Client: The target is YigI, a medium/long-chain acyl-CoA thioesterase from Bacillales: MIATDFDQIRSDFETSEFFRHLGLRITRLDEEDVELYLPYKQELDNVQSTVHGGFYMSVLDTMMGLKIRQLGFEAPVTIQMQTQFLKPLIGESMTARAALINQNRSTVLIEGKLFNQAGELIGYSTATFKVSNTRK

The starting binder is this nanobody: QVQLVESGGGLVQPGGRLRLSCAASGFTSIRYSTQWYRQSPGTERELVAAIFYDGDYTDYGDSVKGRFTISRDNAKTTVYLEMNSLKPEDTATYYCSARYKDTLYWGRGTQVTVSS

Predicted structure:
């Protein structure tokens, strides 16, 4: 049985061009927990000067994929994702977290949460991912 | 239980310096991410500085970049905010906070007043 290699998981995400382009930071990754942070920058804004909903979805998808890897699954691929946009985010950074809801033979059901700087829930997703392996 | 206690606030002249401390207790293991916020009467809380659990990544509010520095002493479970070149606009109650799982915990705050 092979232990989860958190240094490799961190490297896999942090060297990804999309991850770097968004400006994401992994602010915790260990056997107990995992967390992402997106520092605010003006390039995140939509035409209404609030953070674009596409970034909510991109951060949530990335967060859930990272959580799946932190749990020891391999090669997560998003099959379906549903997002609720609960509060606008204006000039603020966001924090993301995720939790496993359920798993089947080759799929996992997971939820993701986004919080503003005051700790309020601003975005919520559920998603189904295909995974290529059994949990180790 | 998690408890956060701020200290180090006070009255200081413009251009002066202060060091705020946030002492944490109730964490059973490794320190979590910690942020400093401030609030003046009639305004919403704004982020001043954040220091994160992994990698010591830091973030700052635009109005304090280059003047304030956040740091952490994990041996003492204390987070500091070094405040230099203070301005009257920095007058506020300063709060520290820490995230444990989905919950953000808050201290009671310490007052900083910058006045001539």
């Amino acid at each position: 049985m092979i232990a989860t290699d958190f240094d490799q998981i961190r490297s896999d995400f942090e060297t990804s061009e999309f991850f770097r382009h968004l400006g994401l930071r992994i602010t915790r990754l260990d056997e107990e927990d995992v967390e992402l942070y997106l520092p605010y920058k003006q390039e995140l804004d939509n035409v209404q000067s609030t953070v674009h909903g596409g970034f909510y979805m991109s951060v949530l998808d990335t967060m859930m994929g990272l959580k799946i890897r932190q749990l020891g699954f391999e090669a997560p691929v998003t099959i379906q994702m549903q997002t609720q946009f609960l509060k606008p985010l204006i000039g603020e950074s966001m924090t993301a977290r995720a939790a496993l809801i359920n798993q089947n033979r080759s799929t996992v059901l997971i939820e993701g949460k986004l919080f503003n700087q005051a700790g309020e829930l601003i975005g919520y997703s559920t998603a189904t991912f295909k995974v290529s392996n059994t949990r180790k | 239980q998690v408890q956060l206690v701020e200290s180090g606030g006070g009255l200081v002249q413009p251009g002066g310096r202060l060091r705020l401390s946030c002492a944490a207790s109730g964490f059973t293991s490794i320190r979590y991410s910690t942020q400093w916020y401030r609030q003046s009467p009639g305004t919403e809380r704004e982020l001043v500085a954040a220091i994160f659990y992994d990698g010591d990544y830091t973030d700052y509010g635009d109005s304090v970049k280059g003047r304030f520095t956040i740091s952490r002493d994990n041996a003492k479970t204390t987070v500091y905010l070094e405040m230099n070149s203070l301005k009257p606009e920095d007058t506020a109650t300063y709060y520290c906070s820490a995230r444990y799982k989905d919950t953000l915990y808050w201290g009671r705050g310490t007052q900083v007043t910058v006045s001539s």

How does it sit?

Consultant: It lies across the target's strands and neighboring loops. With each chain numbered sequentially, its CDR2 meets target Arg10, Arg25 to Leu29 and Tyr37, while CDR3 reaches Thr95, Arg97, Lys113, Phe115, Ala118 and Gly119. The binder's own Tyr37, in the framework, hydrogen-bonds to the backbone of target Gln117. All structures and binding effects here are computed and may be mistaken. Each step mutates the template, meaning the best design so far.

Client: CDR3's Arg99 rests against target Thr95 and Phe115. What does R99Y do?

Consultant: It is predicted to weaken binding greatly, leaving no reliable pose. A rigid ring may fit poorly where arginine's flexible chain lies.

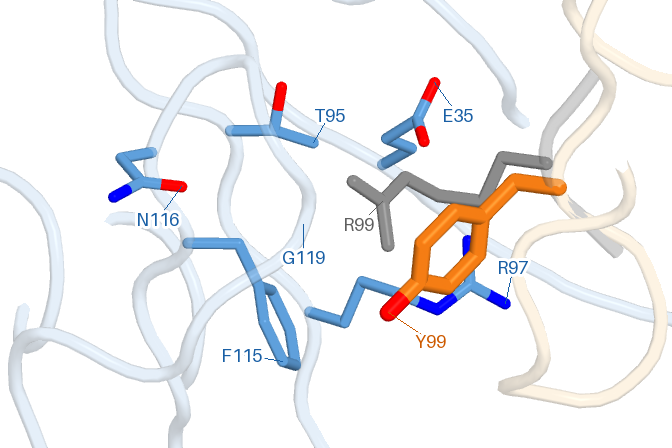
R99Y near target Thr95 and Phe115, with the old side chain gray, the new one orange and target residues blue. The close-ups each come from a single predicted structure, whose polar contacts are dashed; the discussion ignores those that don't recur across predictions.

Client: And F52R, where CDR2's Phe52 presses on target Thr27 and Tyr37?

Consultant: Expect a much weaker binder, with no convincing placement. The mutation probably sacrifices aromatic packing while bringing positive charge toward the target's arginines.

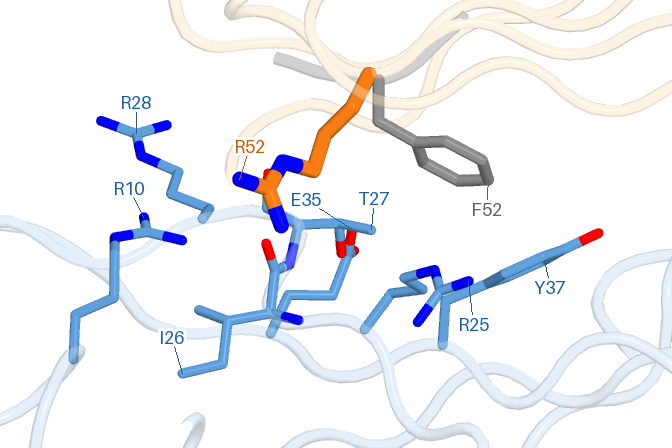
F52R laid onto the template's pose, near target Thr27 and Tyr37.

Client: What about R99I, at the binder's contact with target Thr95 and Phe115?

Consultant: Predicted binding weakens sharply, and the pose becomes uncertain. Isoleucine is short and branched, so hydrophobicity alone apparently cannot replace arginine.

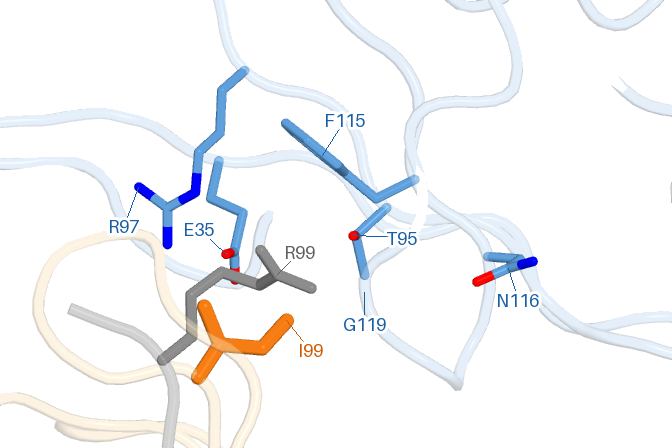
R99I beside target Thr95 and Phe115.

Client: CDR3's Lys101 hydrogen-bonds through its backbone to target Arg97. How does K101D fare?

Consultant: It is expected to be a weaker binder. The backbone bond survives, but the new carboxylate sits near target Asp33, a likely repulsion. Elsewhere, binder Arg31 gains contact with target Asp30, and binder Tyr53 loses its packing against target Arg28.

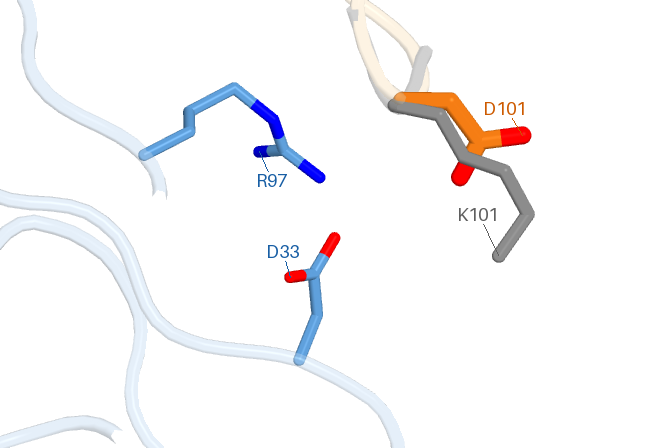
K101D with target Asp33 and Arg97.

Client: Its neighbor Asp102 forms salt bridges with target Arg97 and Lys113 and touches Phe115. What follows from D102G?

Consultant: A large predicted weakening, with no dependable pose. Glycine has no side chain to pair with those positive charges, which probably removes an anchor.

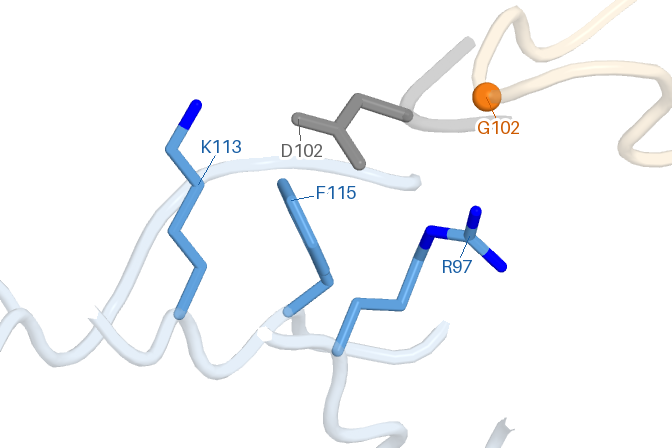
D102G laid onto the template's pose, near target Arg97, Lys113 and Phe115.

Client: CDR1's Ser33 only grazes target Glu35. What about S33N?

Consultant: That is predicted to weaken binding severely, and no clear pose emerges. So faint a contact doesn't explain it, though there may be little room for a larger residue.

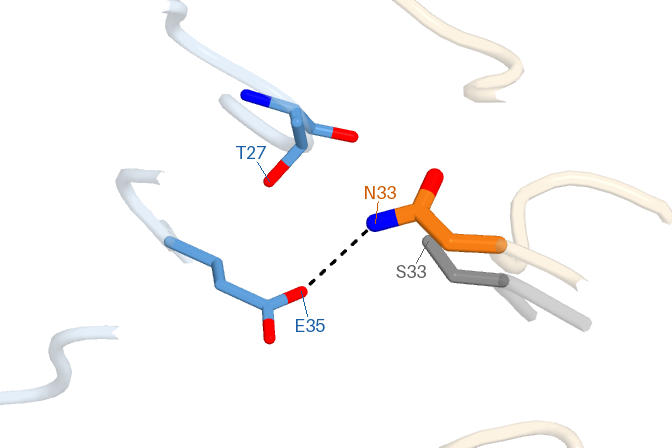
S33N near target Thr27 and Glu35.

Client: CDR2's Tyr57 lies against target Arg25 and Tyr37. How does Y57E do?

Consultant: The variant is expected to be a far weaker binder and has no trustworthy pose. Glutamate could in principle pair with target Arg25, but the ring's broad surface seems to matter more.

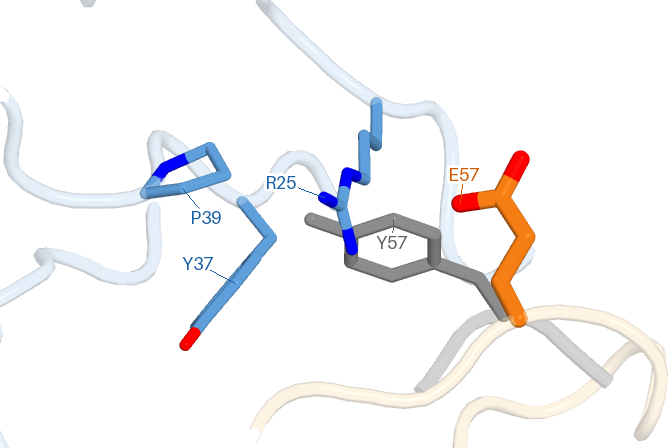
Y57E beside target Arg25, Tyr37 and Pro39.

Client: Suppose binder Arg99, over target Thr95 and Phe115, is mutated by R99L?

Consultant: Binding is predicted to weaken substantially, again without a settled pose. Leucine branches farther out than isoleucine but likewise lacks arginine's reach and charge, either of which may matter.

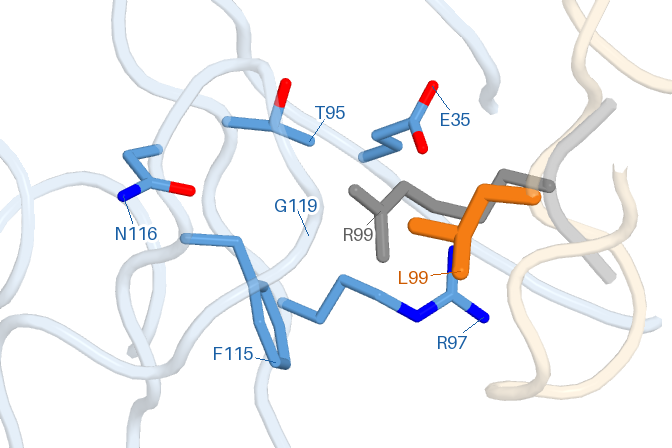
R99L beside target Thr95 and Phe115.

Client: What does K101G do at the binder's backbone link to target Arg97?

Consultant: It is predicted to strengthen binding, and it becomes the template. The hydrogen bond persists, since it needs no side chain. Glycine may let the loop settle more comfortably without placing an acid near target Asp33, though the contacts don't explain the gain.

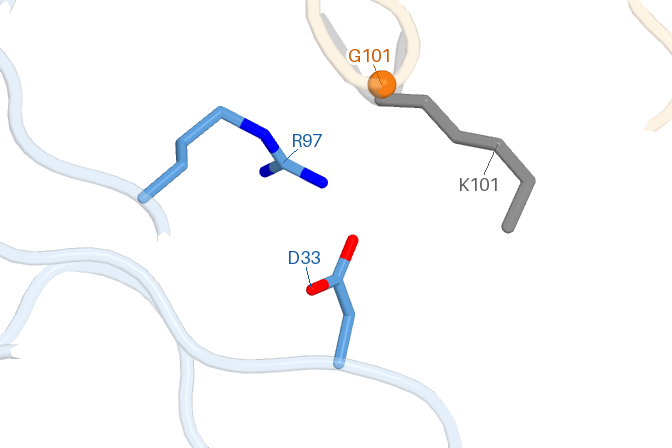
K101G with target Asp33 and Arg97.

Client: In this template, CDR2's Tyr53 packs against target Arg28 and hydrogen-bonds to it. And with Y53Q?

Consultant: We expect a weaker binder. Glutamine keeps the packing but loses the hydrogen bond, and binder Asp54 loses its backbone bond to target Thr27 and its packing on Thr27 and Arg28. Binder Arg31 gains a backbone bond to target Arg28 and a salt bridge with Asp30, apparently too little compensation. The ring may help seat CDR2.

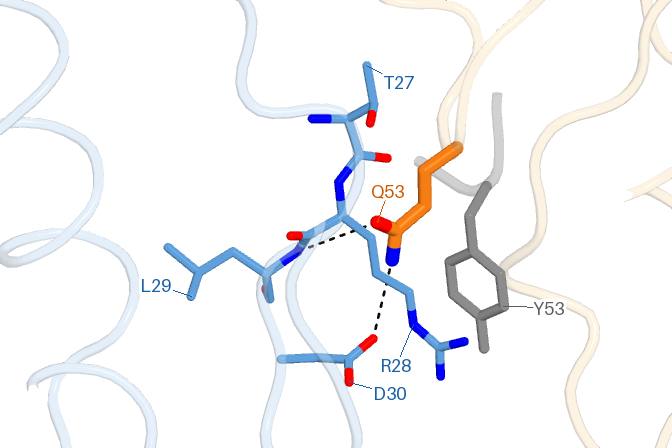
Y53Q beside target Thr27, Arg28 and Asp30.

Client: CDR1's Ile30 has no lasting contact with the target. What happens with I30G?

Consultant: The prediction is stronger binding, so I30G joins K101G in the template. Glycine makes no stable contact either, so any benefit is presumably indirect, perhaps through loop shape.

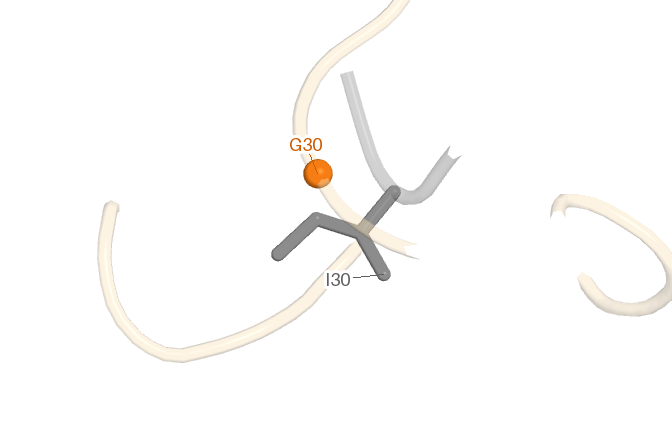
I30G, with no target residue close enough to be drawn.

Client: CDR3's Leu104 sits against target Ala118 and Gly119. What about L104H?

Consultant: It is expected to be a much weaker binder, although histidine keeps that packing and adds a hydrogen bond to the backbone of target Gly119. Binder Arg31 packs against and hydrogen-bonds to target Arg28, bringing like charges together. Binder Tyr57 loses contact with target Pro39, while binder Asp54 moves away from target Asp30. A polar ring may suit this loop poorly and shift the whole fit.

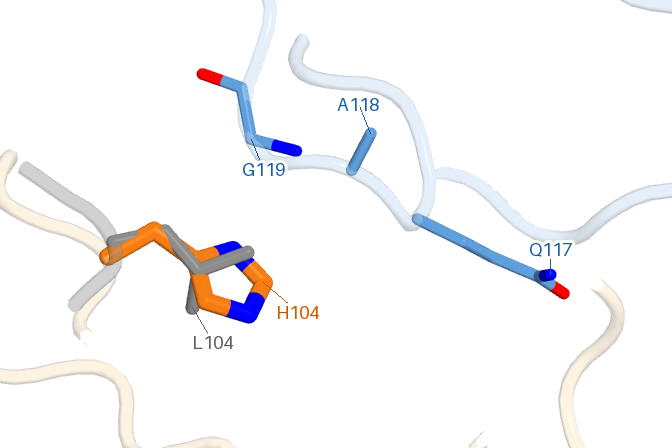
L104H against target Ala118 and Gly119.

Client: And R99N, where the binder's arginine meets target Thr95 and Phe115?

Consultant: That mutation is predicted to weaken binding heavily, with no credible pose. Aromatic, aliphatic and small polar replacements all fare poorly, suggesting a need for arginine's length, its charge or both.

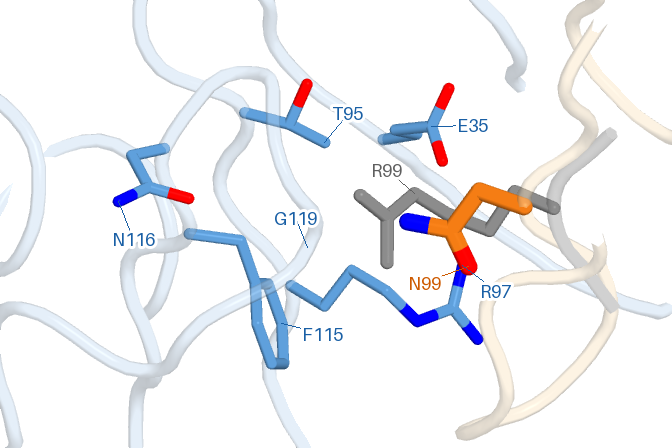
R99N laid onto the template's pose, near target Thr95 and Phe115.

Client: Binder Phe52 still contacts target Thr27 and Tyr37. How does F52R fare with both glycines present?

Consultant: Once more, a far weaker binder is expected, and its placement is unresolved. The glycines apparently cannot make up for losing this ring.

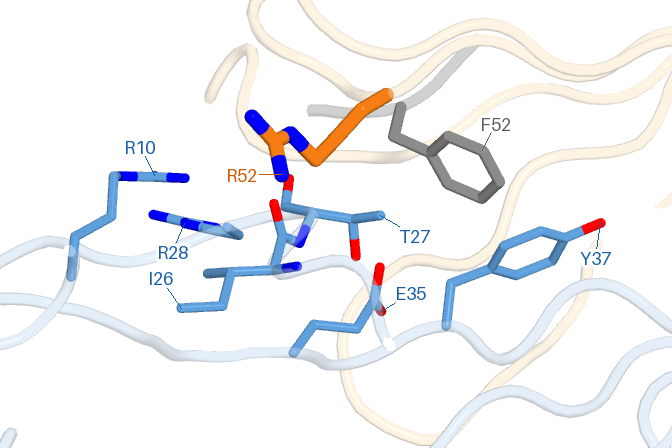
F52R laid onto the current template's pose, near target Thr27 and Tyr37.

Client: Binder Tyr57 now touches target Pro39 as well as Arg25 and Tyr37. What does Y57F do?

Consultant: It is predicted to weaken binding, though less than Y57E did on its template. Phenylalanine keeps target Arg25 and Tyr37 but loses Pro39, suggesting that the hydroxyl extends the ring's reach. This comes despite binder Arg31 engaging target Arg28 and forming a salt bridge with Asp30, and binder Asp54 moving away from that acid.

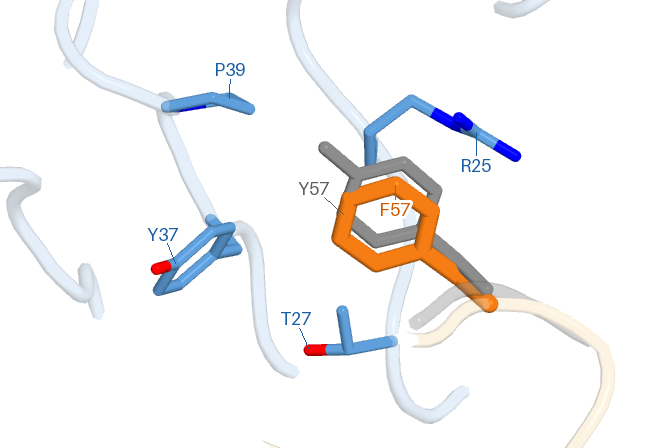
Y57F beside target Arg25, Tyr37 and Pro39.

Client: What about L104R, at the leucine covering target Ala118 and Gly119?

Consultant: Predicted binding weakens greatly. Arginine only brushes target Gln117, Ala118 and Gly119, and the binder's framework Trp106 loses contact with Ala118. Together with the histidine result, this suggests the loop prefers a compact, nonpolar partner.

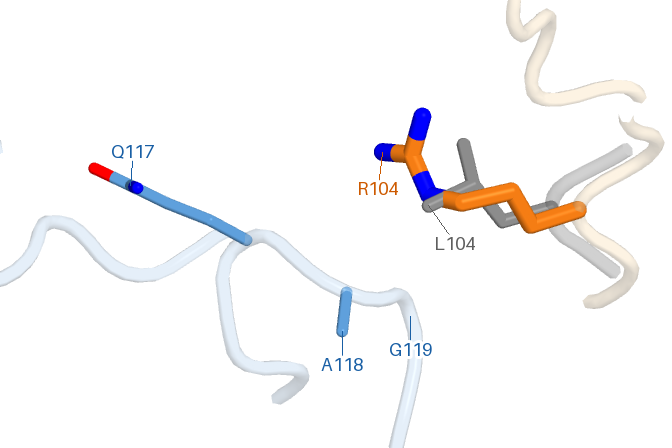
L104R near target Gln117, Ala118 and Gly119.

Client: Which design comes out best overall?

Consultant: The one carrying I30G+K101G: QVQLVESGGGLVQPGGRLRLSCAASGFTSGRYSTQWYRQSPGTERELVAAIFYDGDYTDYGDSVKGRFTISRDNAKTTVYLEMNSLKPEDTATYYCSARYGDTLYWGRGTQVTVSS

It is expected to be a much stronger binder than the starting design, though its modelled interface is only moderately certain.

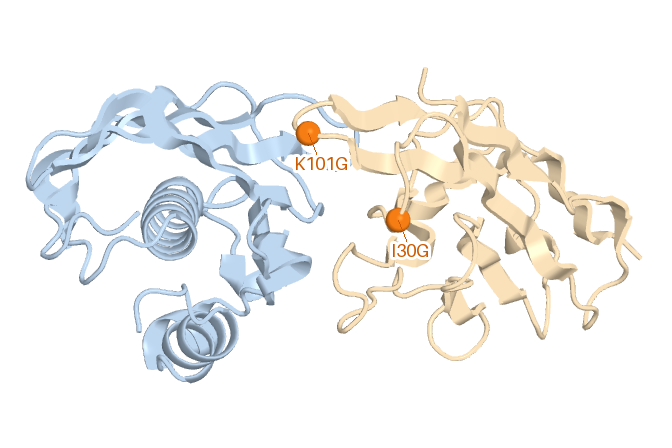
The final complex, with the target pale blue, the binder pale orange and the mutated positions as orange spheres.

Client: So what does this target want from a binder?

Consultant: In CDR2, the predictions favor aromatic rings: Phe52 over target Thr27 and Tyr37, Tyr53 against Arg28, and Tyr57, hydroxyl included, across Arg25, Tyr37 and Pro39. In CDR3, they favor long, positive Arg99 over target Thr95 and Phe115, acidic Asp102 between Arg97 and Lys113, and nonpolar Leu104 against Ala118 and Gly119. Binder Tyr37, Asp54 and Asp59 also make hydrogen bonds in the model, but their importance is untested.

Glycine is favored at binder positions 30 and 101, where the original side chains have no steady partner, and serine over asparagine at 33. The predictions argue against an acid near target Asp33, and against swapping the binder's packing residues for polar or charged ones, even when a new hydrogen bond appears.